# Substitutions in a minibinder against a plant trafficking protein particle complex subunit

The target is a subunit of the trafficking protein particle complex from flowering plants (Mesangiospermae). Its binding site combines a helical surface with neighbouring strands and loops, and the binder is a 64-residue minibinder with two helices. All structures and binding effects below are model predictions, and experiments might show something different.

Target sequence: MIVCVAVVGNQNNPVYLQSFTEADDALKLHHIVHCSLDVIDERVNNPKRSGPTLNETFLGLLYPTENYKVYGYLTNTKVKFIMVTTDLDVKDADVRNFFRRFHAAYVDAVSNPFHVPGKKITSKSFAERVSVIVKSFGSTAA

Starting binder sequence: NSRRRMKKFLRDMIPYLIEEILISLERIEEIEEEGEDEEEKERLKRKVRIYILLIFKYIKKLNQ

Folding the sequences together gives this model.
């Protein structure tokens, strides 16, 4: 189950933060995003490129915890996507598919001529589309 | 460096949260004028309350 998603701009500014748990804890989400930014920054700025075959778009597992896994994705414009799941047995292929769909939703949202580049996404249709993508994760594969 | 990144992130979160609050307050007013969707109104009120508390927490942390 995906419990949180985030979009962080190329200046490490928050663009979109959404929690999907009934016990919504915005402080917990913001902490996860902060820790994720440190991990992503290390991988991007490390000359060795952690994950040499992933092309820097799908960063894979950023870090696990006892209760959830955190995954990252970096767009070609250096926008970061973060996804948090409580599914500790999740397959990379399913996470890649999630990020592909999430990225498509993001592109549609920022292609709107009323959207201000690099700024917060306020589109209700984006939020609805993201909710559909999140809700379909893992529930159809069962 | 991690501490500096955290302070920058918190600093950027404040205007993000303020904008979310303003959008939510405008939506609450629209719902009150229309007189329906009481569940959404209550959800937005809770969101506003939580975000205000977060802003105060972040300001306090930035002043430390």
């Amino acid at each position: 189950m995906i419990v949180c998603v985030a979009v962080v701009g190329n200046q490490n500014n928050p663009v979109y933060l959404q929690s999907f748990t009934e016990a919504d804890d915005a402080l917990k989400l913001h902490h996860i995003v902060h820790c994720s930014l440190d991990v992503i920054d290390e991988r991007v700025n490390n000359p060795k490129r952690s994950g040499p075959t992933l092309n820097e778009t799908f960063l894979g597992l950023l870090y696990p915890t006892e209760n959830y896994k955190v995954y990252g994705y970096l767009t070609n414009t250096k926008v970061k996507f973060i996804m948090v799941t409580t599914d500790l047995d999740v397959k990379d292929a399913d996470v890649r598919n999630f990020f592909r769909r999430f990225h498509a939703a993001y592109v549609d949202a920022v292609s709107n001529p009323f959207h201000v580049p690099g700024k917060k996404i306020t589109s209700k249709s984006f939020a609805e589309r993201v909710s559909v993508i999140v809700k379909s994760f893992g529930s159809t594969a069962a | 460096n991690s501490r500096r990144r955290m302070k920058k992130f918190l600093r950027d979160m404040i205007p993000y949260l303020i904008e979310e609050i303003l959008i939510s307050l405008e939506r609450i007013e629209e719902i009150e004028e229309e007189g329906e969707d009481e569940e959404e109104k209550e959800r937005l009120k809770r969101k506003v309350r939580i975000y205000i508390l977060l802003i105060f927490k972040y300001i306090k942390k930035l002043n430390q």

Each mutant is built from, and compared with, the best design so far, called the working design.

## 1. Binder positions 20 and 23

Changing glutamate 20 to aspartate and isoleucine 23 to threonine is predicted to weaken binding greatly. In the binder's first helix, Glu20 forms a salt bridge with target Lys120, and Ile23 rests against target Thr122. The mutant has no reliable pose. Both replacements are smaller and may fall short of this loop, but their effects cannot be separated.

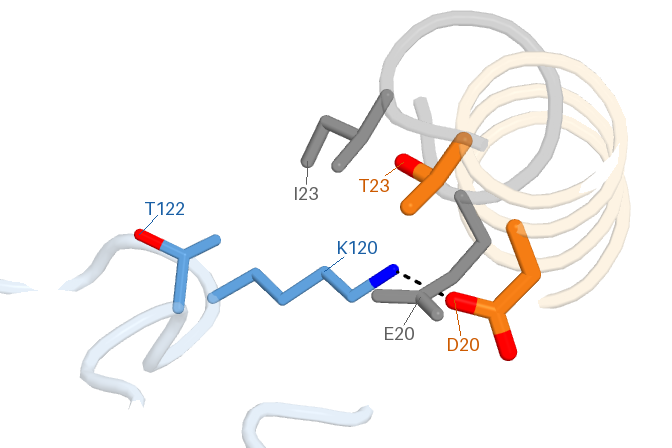
Glutamate 20 to aspartate and isoleucine 23 to threonine near target Lys120 and Thr122, with old side chains gray, new ones orange and target residues blue. In every panel, a dashed line is a polar contact in that particular model; the text goes by what most predictions agree on, which may be fewer bonds.

## 2. Binder position 8

With lysine 8 to glutamine, predicted binding diminishes. Lys8, in the first helix, donates a hydrogen bond to the backbone of target Gln11. The mutant cannot be placed confidently, perhaps because the shorter, neutral glutamine maintains that bond poorly.

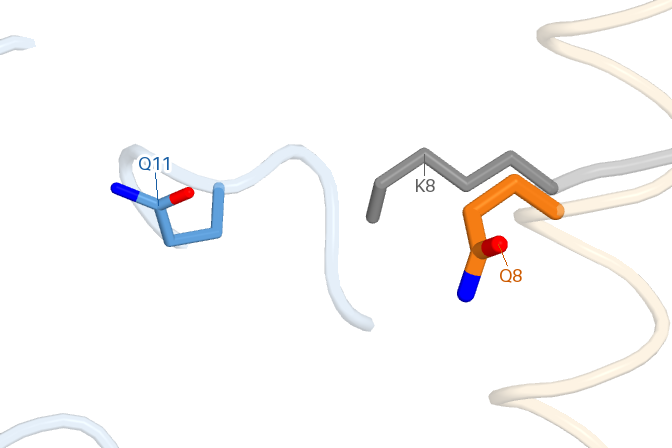
Lysine 8 to glutamine near target Gln11.

## 3. Binder positions 5 and 16

The mutant with arginine 5 to lysine and tyrosine 16 to aspartate looks like a large step backward in the model. Binder Arg5 pairs with target Asp38 and Asp41. Binder Tyr16 lies against target Pro14, Tyr16, Leu17 and Lys120 and hydrogen-bonds to the backbone of that leucine. No dependable pose emerges. Lysine keeps the charge while aspartate removes a whole ring, making position 16 the likelier, though unproven, cause.

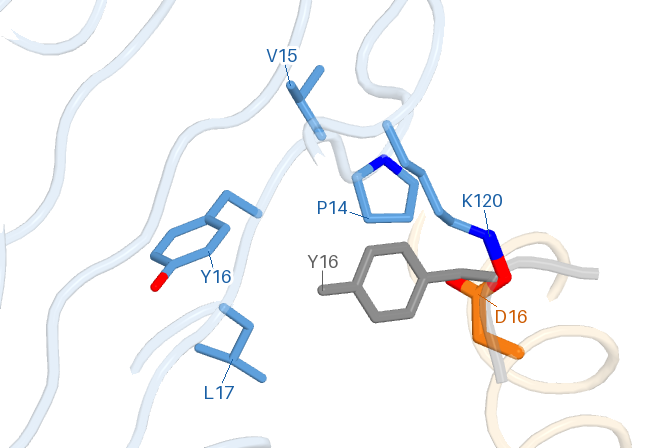
Tyrosine 16 to aspartate near target Pro14, Val15, Tyr16, Leu17 and Lys120.

## 4. Binder position 17

The expected effect of leucine 17 to proline is much weaker binding. Binder Leu17 only grazes target His30, yet the mutant has no settled placement. Proline lacks the backbone NH needed for helical hydrogen bonding and probably distorts the first helix.

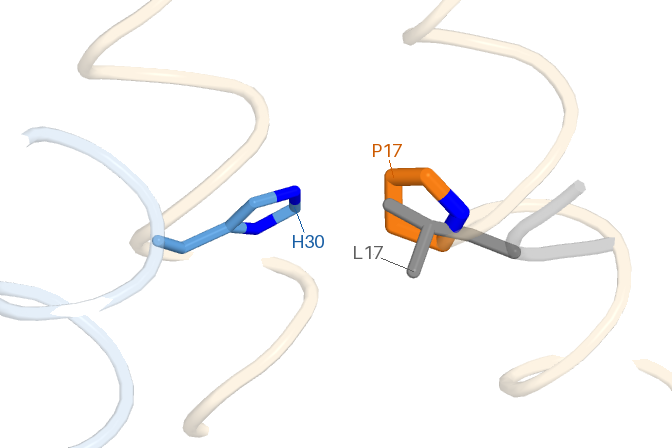
Leucine 17 to proline near target His30.

## 5. Binder position 54

The leucine 54 to tyrosine mutant is predicted to bind less strongly than the working design. Leu54, in the second helix, sits against target Leu27. The mutant's pose is uncertain, and the larger ring may not fit this aliphatic contact.

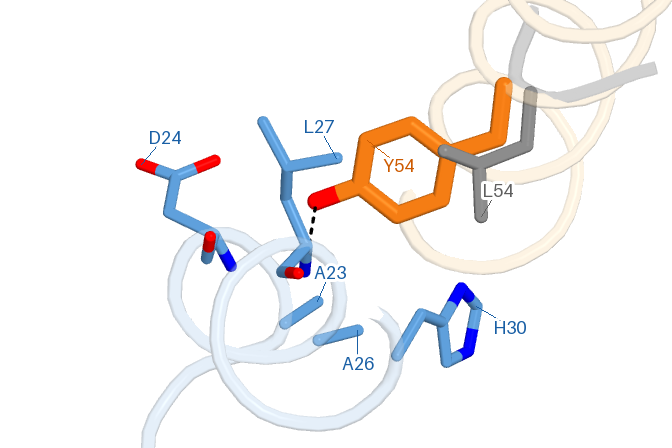
Leucine 54 to tyrosine near target Ala23, Asp24, Ala26, Leu27 and His30.

## 6. Binder position 5

With arginine 5 to histidine, predicted binding is roughly preserved. The salt bridges to target Asp38 and Asp41 give way to hydrogen bonds with target Asp41 and, through the backbone, Asn12. Binder Ser2 loses its bond to target Asp38, while binder Met6, Lys8 and Phe9 gain packing. These changes appear to cancel, and Arg5 stays.

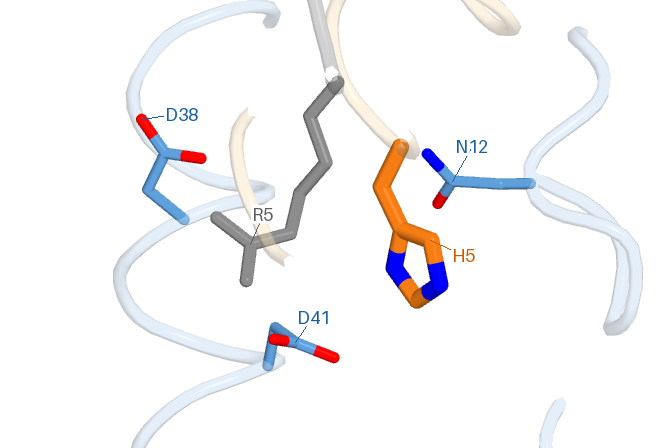
Arginine 5 to histidine near target Asn12, Asp38 and Asp41.

## 7. Binder position 9

Phenylalanine 9 to tryptophan looks like a large improvement in the model. Phe9, in the first helix, contacts target Pro14, Val33 and Leu37; tryptophan keeps these and also reaches target His34. The larger indole probably fills this mostly hydrophobic patch better, outweighing the lost bonds from binder Ser2 to target Asp38 and binder Arg5 to target Asp41. This mutant becomes the working design.

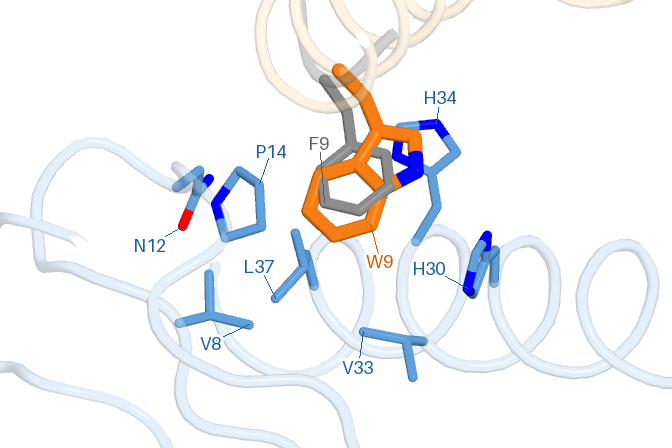
Phenylalanine 9 to tryptophan near target Val8, Asn12, Pro14, His30, Val33, His34 and Leu37.

## 8. Binder position 50

The expected effect of isoleucine 50 to lysine is weaker binding. Ile50, in the second helix, packs against target Ala23 and Asp24, whereas lysine hydrogen-bonds to the backbone of target Glu22. That bond apparently does not replace the branched side chain's nonpolar contact.

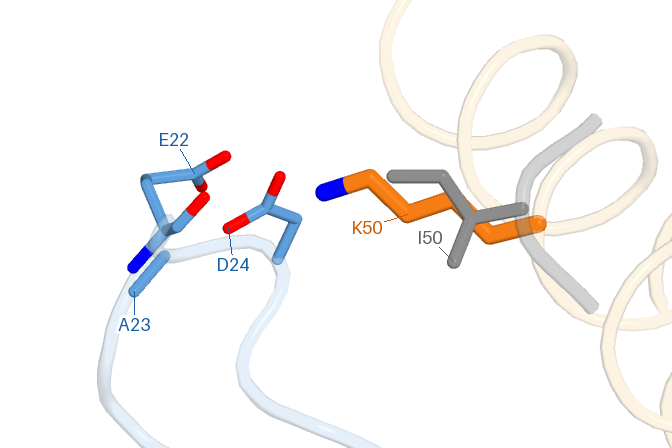
Isoleucine 50 to lysine near target Glu22, Ala23 and Asp24.

## 9. Binder positions 12 and 30

The mutant with aspartate 12 to threonine and glutamate 30 to aspartate is predicted to bind far less strongly. Binder Asp12 touches target Pro14, and binder Glu30 pairs with target Lys124. The mutant lacks a trustworthy pose. Threonine may destabilize the first helix, or the shorter aspartate may miss the lysine.

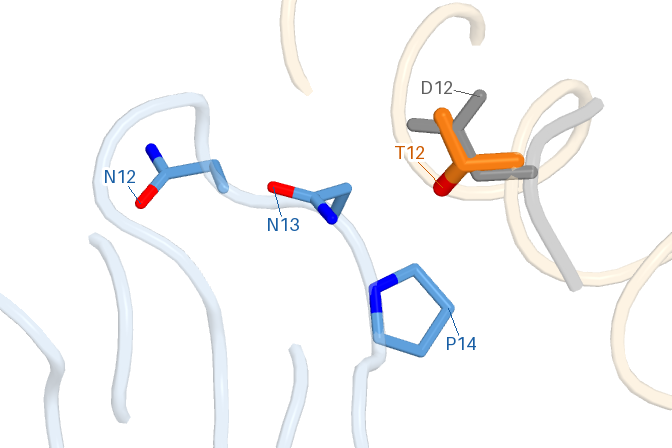
Aspartate 12 to threonine near target Asn12, Asn13 and Pro14.

## 10. Binder position 13

With methionine 13 to threonine, predicted binding drops sharply. Met13 extends from the first helix onto target Pro14, Leu17 and His30, which threonine scarcely reaches. Binder Trp9 picks up target Leu17 and binder Arg5 regains target Asp41, but the short side chain probably leaves a costly gap.

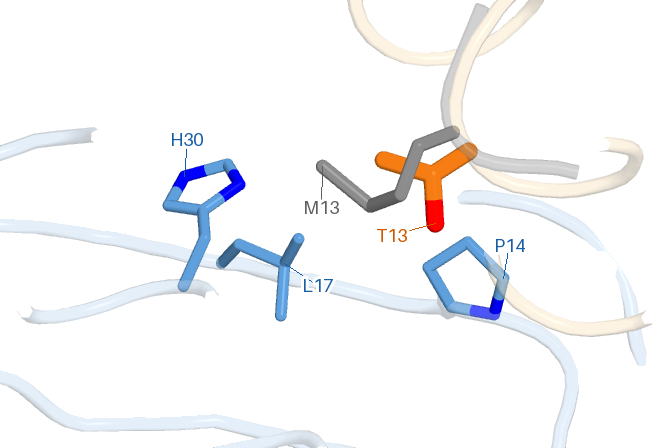
Methionine 13 to threonine near target Pro14, Leu17 and His30.

## 11. Binder positions 53 and 57

The mutant with leucine 53 to lysine and lysine 57 to methionine looks like an improvement in the model. Both lie in the second helix, and position 53 has no persistent target contact before or after. Lys57 only brushes target Leu27, whereas Met57 packs against it; binder Asp12 also gains target Asn13. Methionine suits a leucine partner, although neither substitution is tested alone. Both enter the working design.

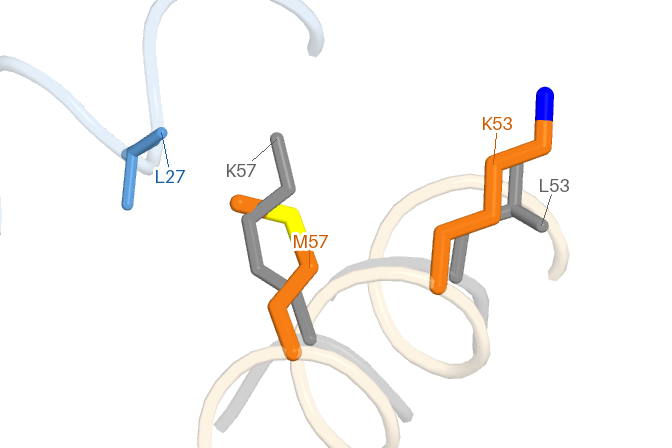
Lysine 57 to methionine and leucine 53 to lysine, with target Leu27.

## 12. Binder position 50

On this background, the expected effect of isoleucine 50 to lysine is again weaker binding. Lysine hydrogen-bonds to target Ser19 and Thr21 and keeps Ala23, but loses Asp24. Despite added packing by binder Trp9, Lys53 and Leu54, the new polar bonds seem a poor trade, and the salt bridge from binder Arg46 to target Glu22 disappears.

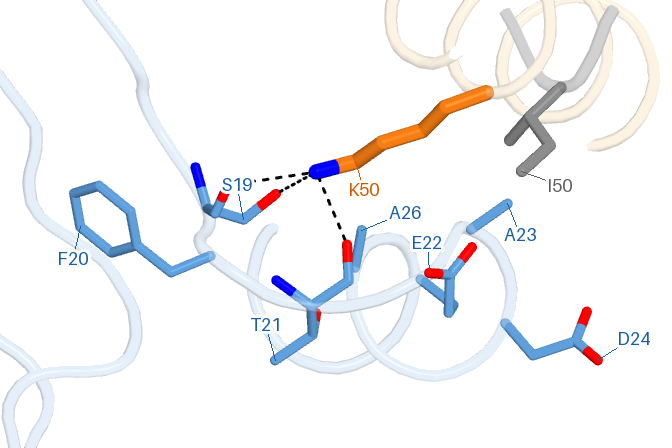
Isoleucine 50 to lysine near target Ser19 through Asp24 and Ala26.

## 13. Binder positions 37 and 50

The mutant with aspartate 37 to glycine and isoleucine 50 to lysine is predicted to bind less strongly. Position 37, in the binder's loop, has no lasting target contact either way. Lys50 behaves as in mutant 12, and binder Met13 additionally loses target His30. The lysine alone could account for the decline.

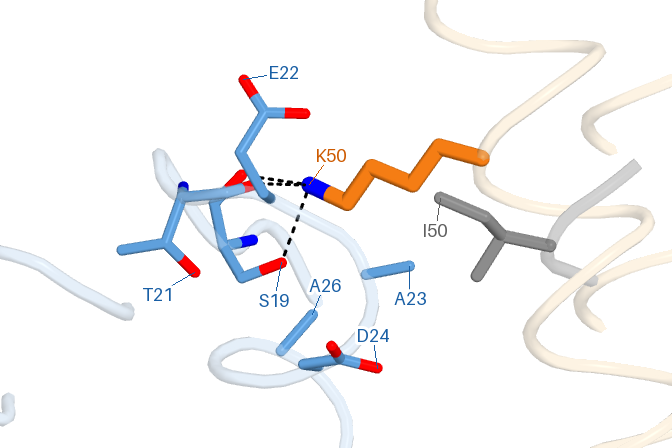
Isoleucine 50 to lysine near target Ser19, Thr21 through Asp24, and Ala26.

## 14. Binder positions 29 and 50

With glutamate 29 to alanine and isoleucine 50 to lysine, predicted binding diminishes. Neither residue at position 29, in the first helix, engages the target steadily. Lys50 again bonds to target Ser19 and Thr21, while the links from binder Arg46 to target Glu22 and binder Lys8 to target Gln11 are lost. The lysine remains the likely cause.

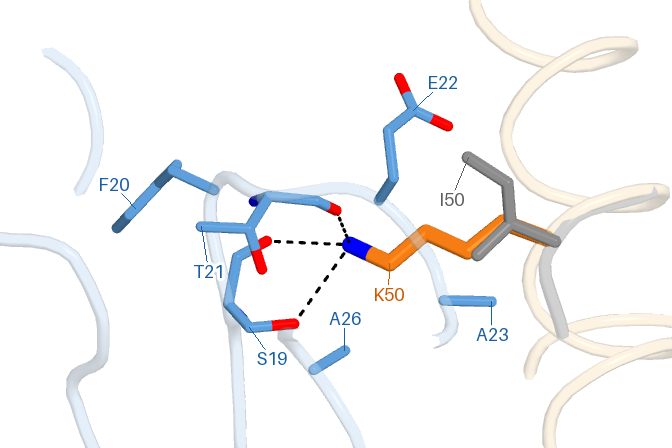
Isoleucine 50 to lysine, with the old binder laid onto the new pose, near target Ser19 through Ala23 and Ala26.

## 15. Binder positions 10 and 44

The mutant with leucine 10 to arginine and leucine 44 to tyrosine looks like a major setback in the model. Neither position holds a target contact before or after, so direct contacts do not explain this. Binder Met13, Arg46 and Tyr58 lose contacts while Arg5 and Trp9 gain some, possibly because the helices pack together differently.

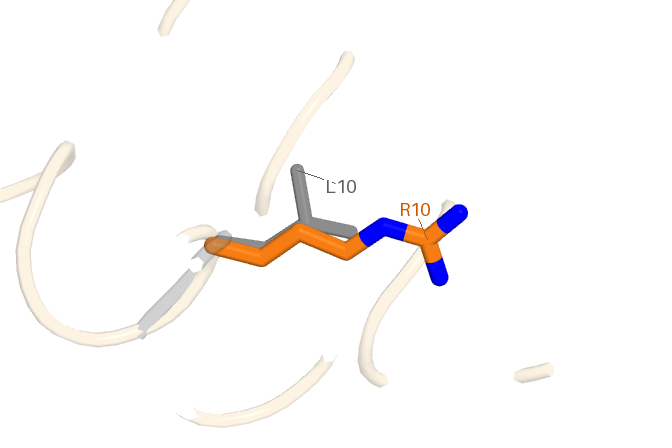
Leucine 10 to arginine, with no target residue close enough to draw.

## 16. Binder position 47

The expected effect of lysine 47 to glutamate is much weaker binding. This second-helix position trades a faint contact with target Ala23 for one with target Gln18, and binder Met13 loses target Leu17 and His30. A negative charge near target Glu22 and Asp24 may push the binder out of position.

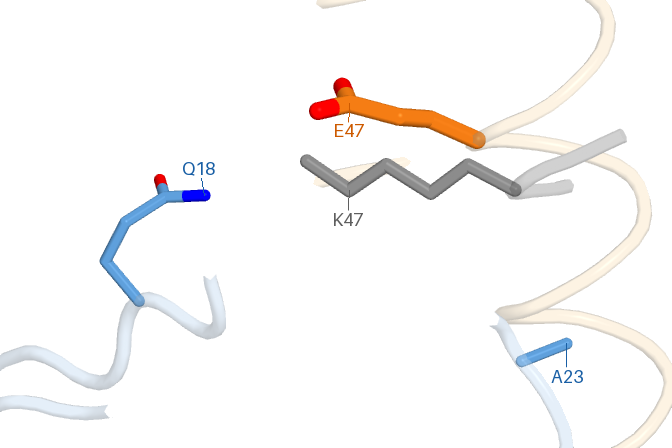
Lysine 47 to glutamate near target Gln18 and Ala23.

## 17. Binder positions 16 and 17

The mutant with tyrosine 16 to aspartate and leucine 17 to glutamine is predicted to bind far less strongly. As in mutant 3, no credible pose emerges once the ring covering target Pro14, Tyr16, Leu17 and Lys120 is gone. The polar glutamine, replacing a leucine beside target His30, may also contribute.

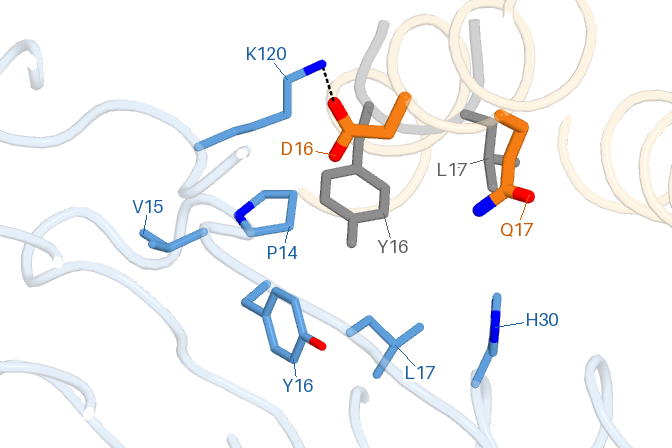
Tyrosine 16 to aspartate and leucine 17 to glutamine near target Pro14 through Leu17, His30 and Lys120.

## 18. Binder position 20

With glutamate 20 to leucine, predicted binding falls steeply. Leucine cannot form the salt bridge with target Lys120, and the mutant has no reliable placement. Together with mutant 1, this suggests that both charge and reach matter here.

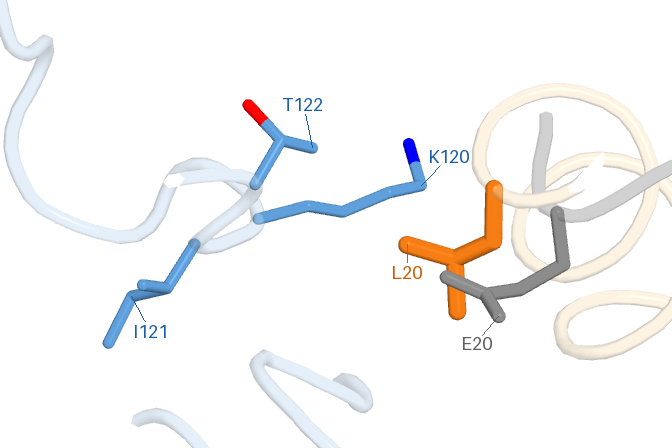
Glutamate 20 to leucine near target Lys120, Ile121 and Thr122.

## 19. Binder positions 17 and 54

The mutant with leucine 17 to tryptophan and leucine 54 to phenylalanine looks far worse in the model. Rings replace the leucines beside target His30 and Leu27, and no convincing pose results. Crowding is plausible, as in mutant 5, but either substitution could be responsible.

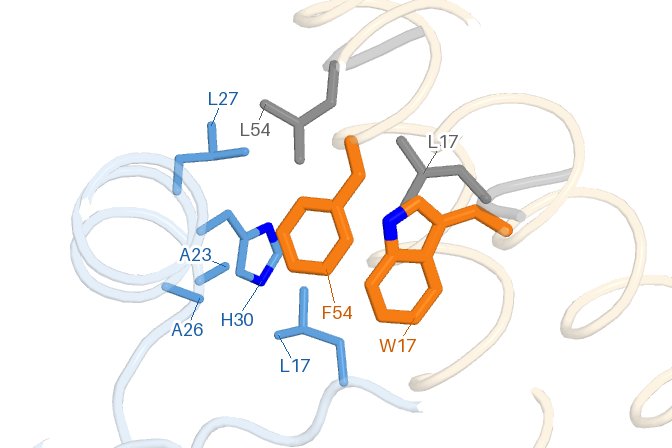
Leucine 54 to phenylalanine and leucine 17 to tryptophan near target Leu17, Ala23, Ala26, Leu27 and His30.

## The final design

Mutant 11 is the best overall, combining phenylalanine 9 to tryptophan, leucine 53 to lysine and lysine 57 to methionine. It has a confidently modelled interface and is predicted to bind far better than the starting design.

Final binder sequence: NSRRRMKKWLRDMIPYLIEEILISLERIEEIEEEGEDEEEKERLKRKVRIYIKLIFMYIKKLNQ

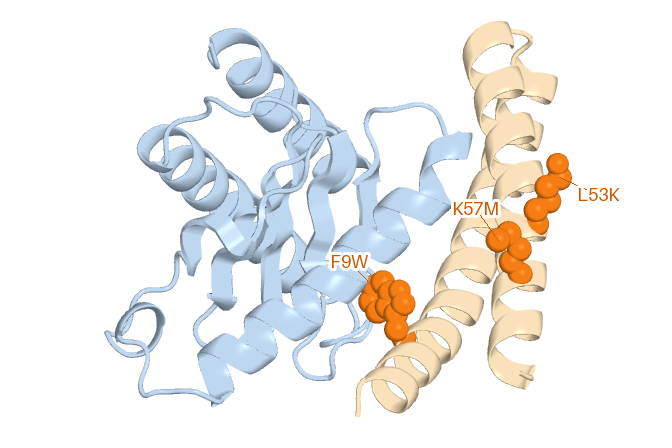
The final complex, with the target pale blue, the binder pale orange and side chains that differ from the start as orange spheres.

On the binder's first helix, the predictions favor tryptophan at 9 against target Pro14, Val33, His34 and Leu37, a long nonpolar methionine at 13, and tyrosine at 16, although that position is never changed alone. Around them, they favor Glu20 for target Lys120 and Lys8 for the backbone of target Gln11. Position 5 tolerates arginine or histidine.

On the second helix, they favor nonpolar, non-aromatic side chains: Ile50 against target Ala23 and Asp24, and Leu54 and probably Met57 against target Leu27, where binder Tyr58 also sits. They disfavor lysine at binder position 50, glutamate at 47, rings at 54, proline at 17 and smaller side chains at 13 or 16. Binder Leu10 and Leu44 are best left in place, since replacing both is costly in the model even though neither steadily touches the target.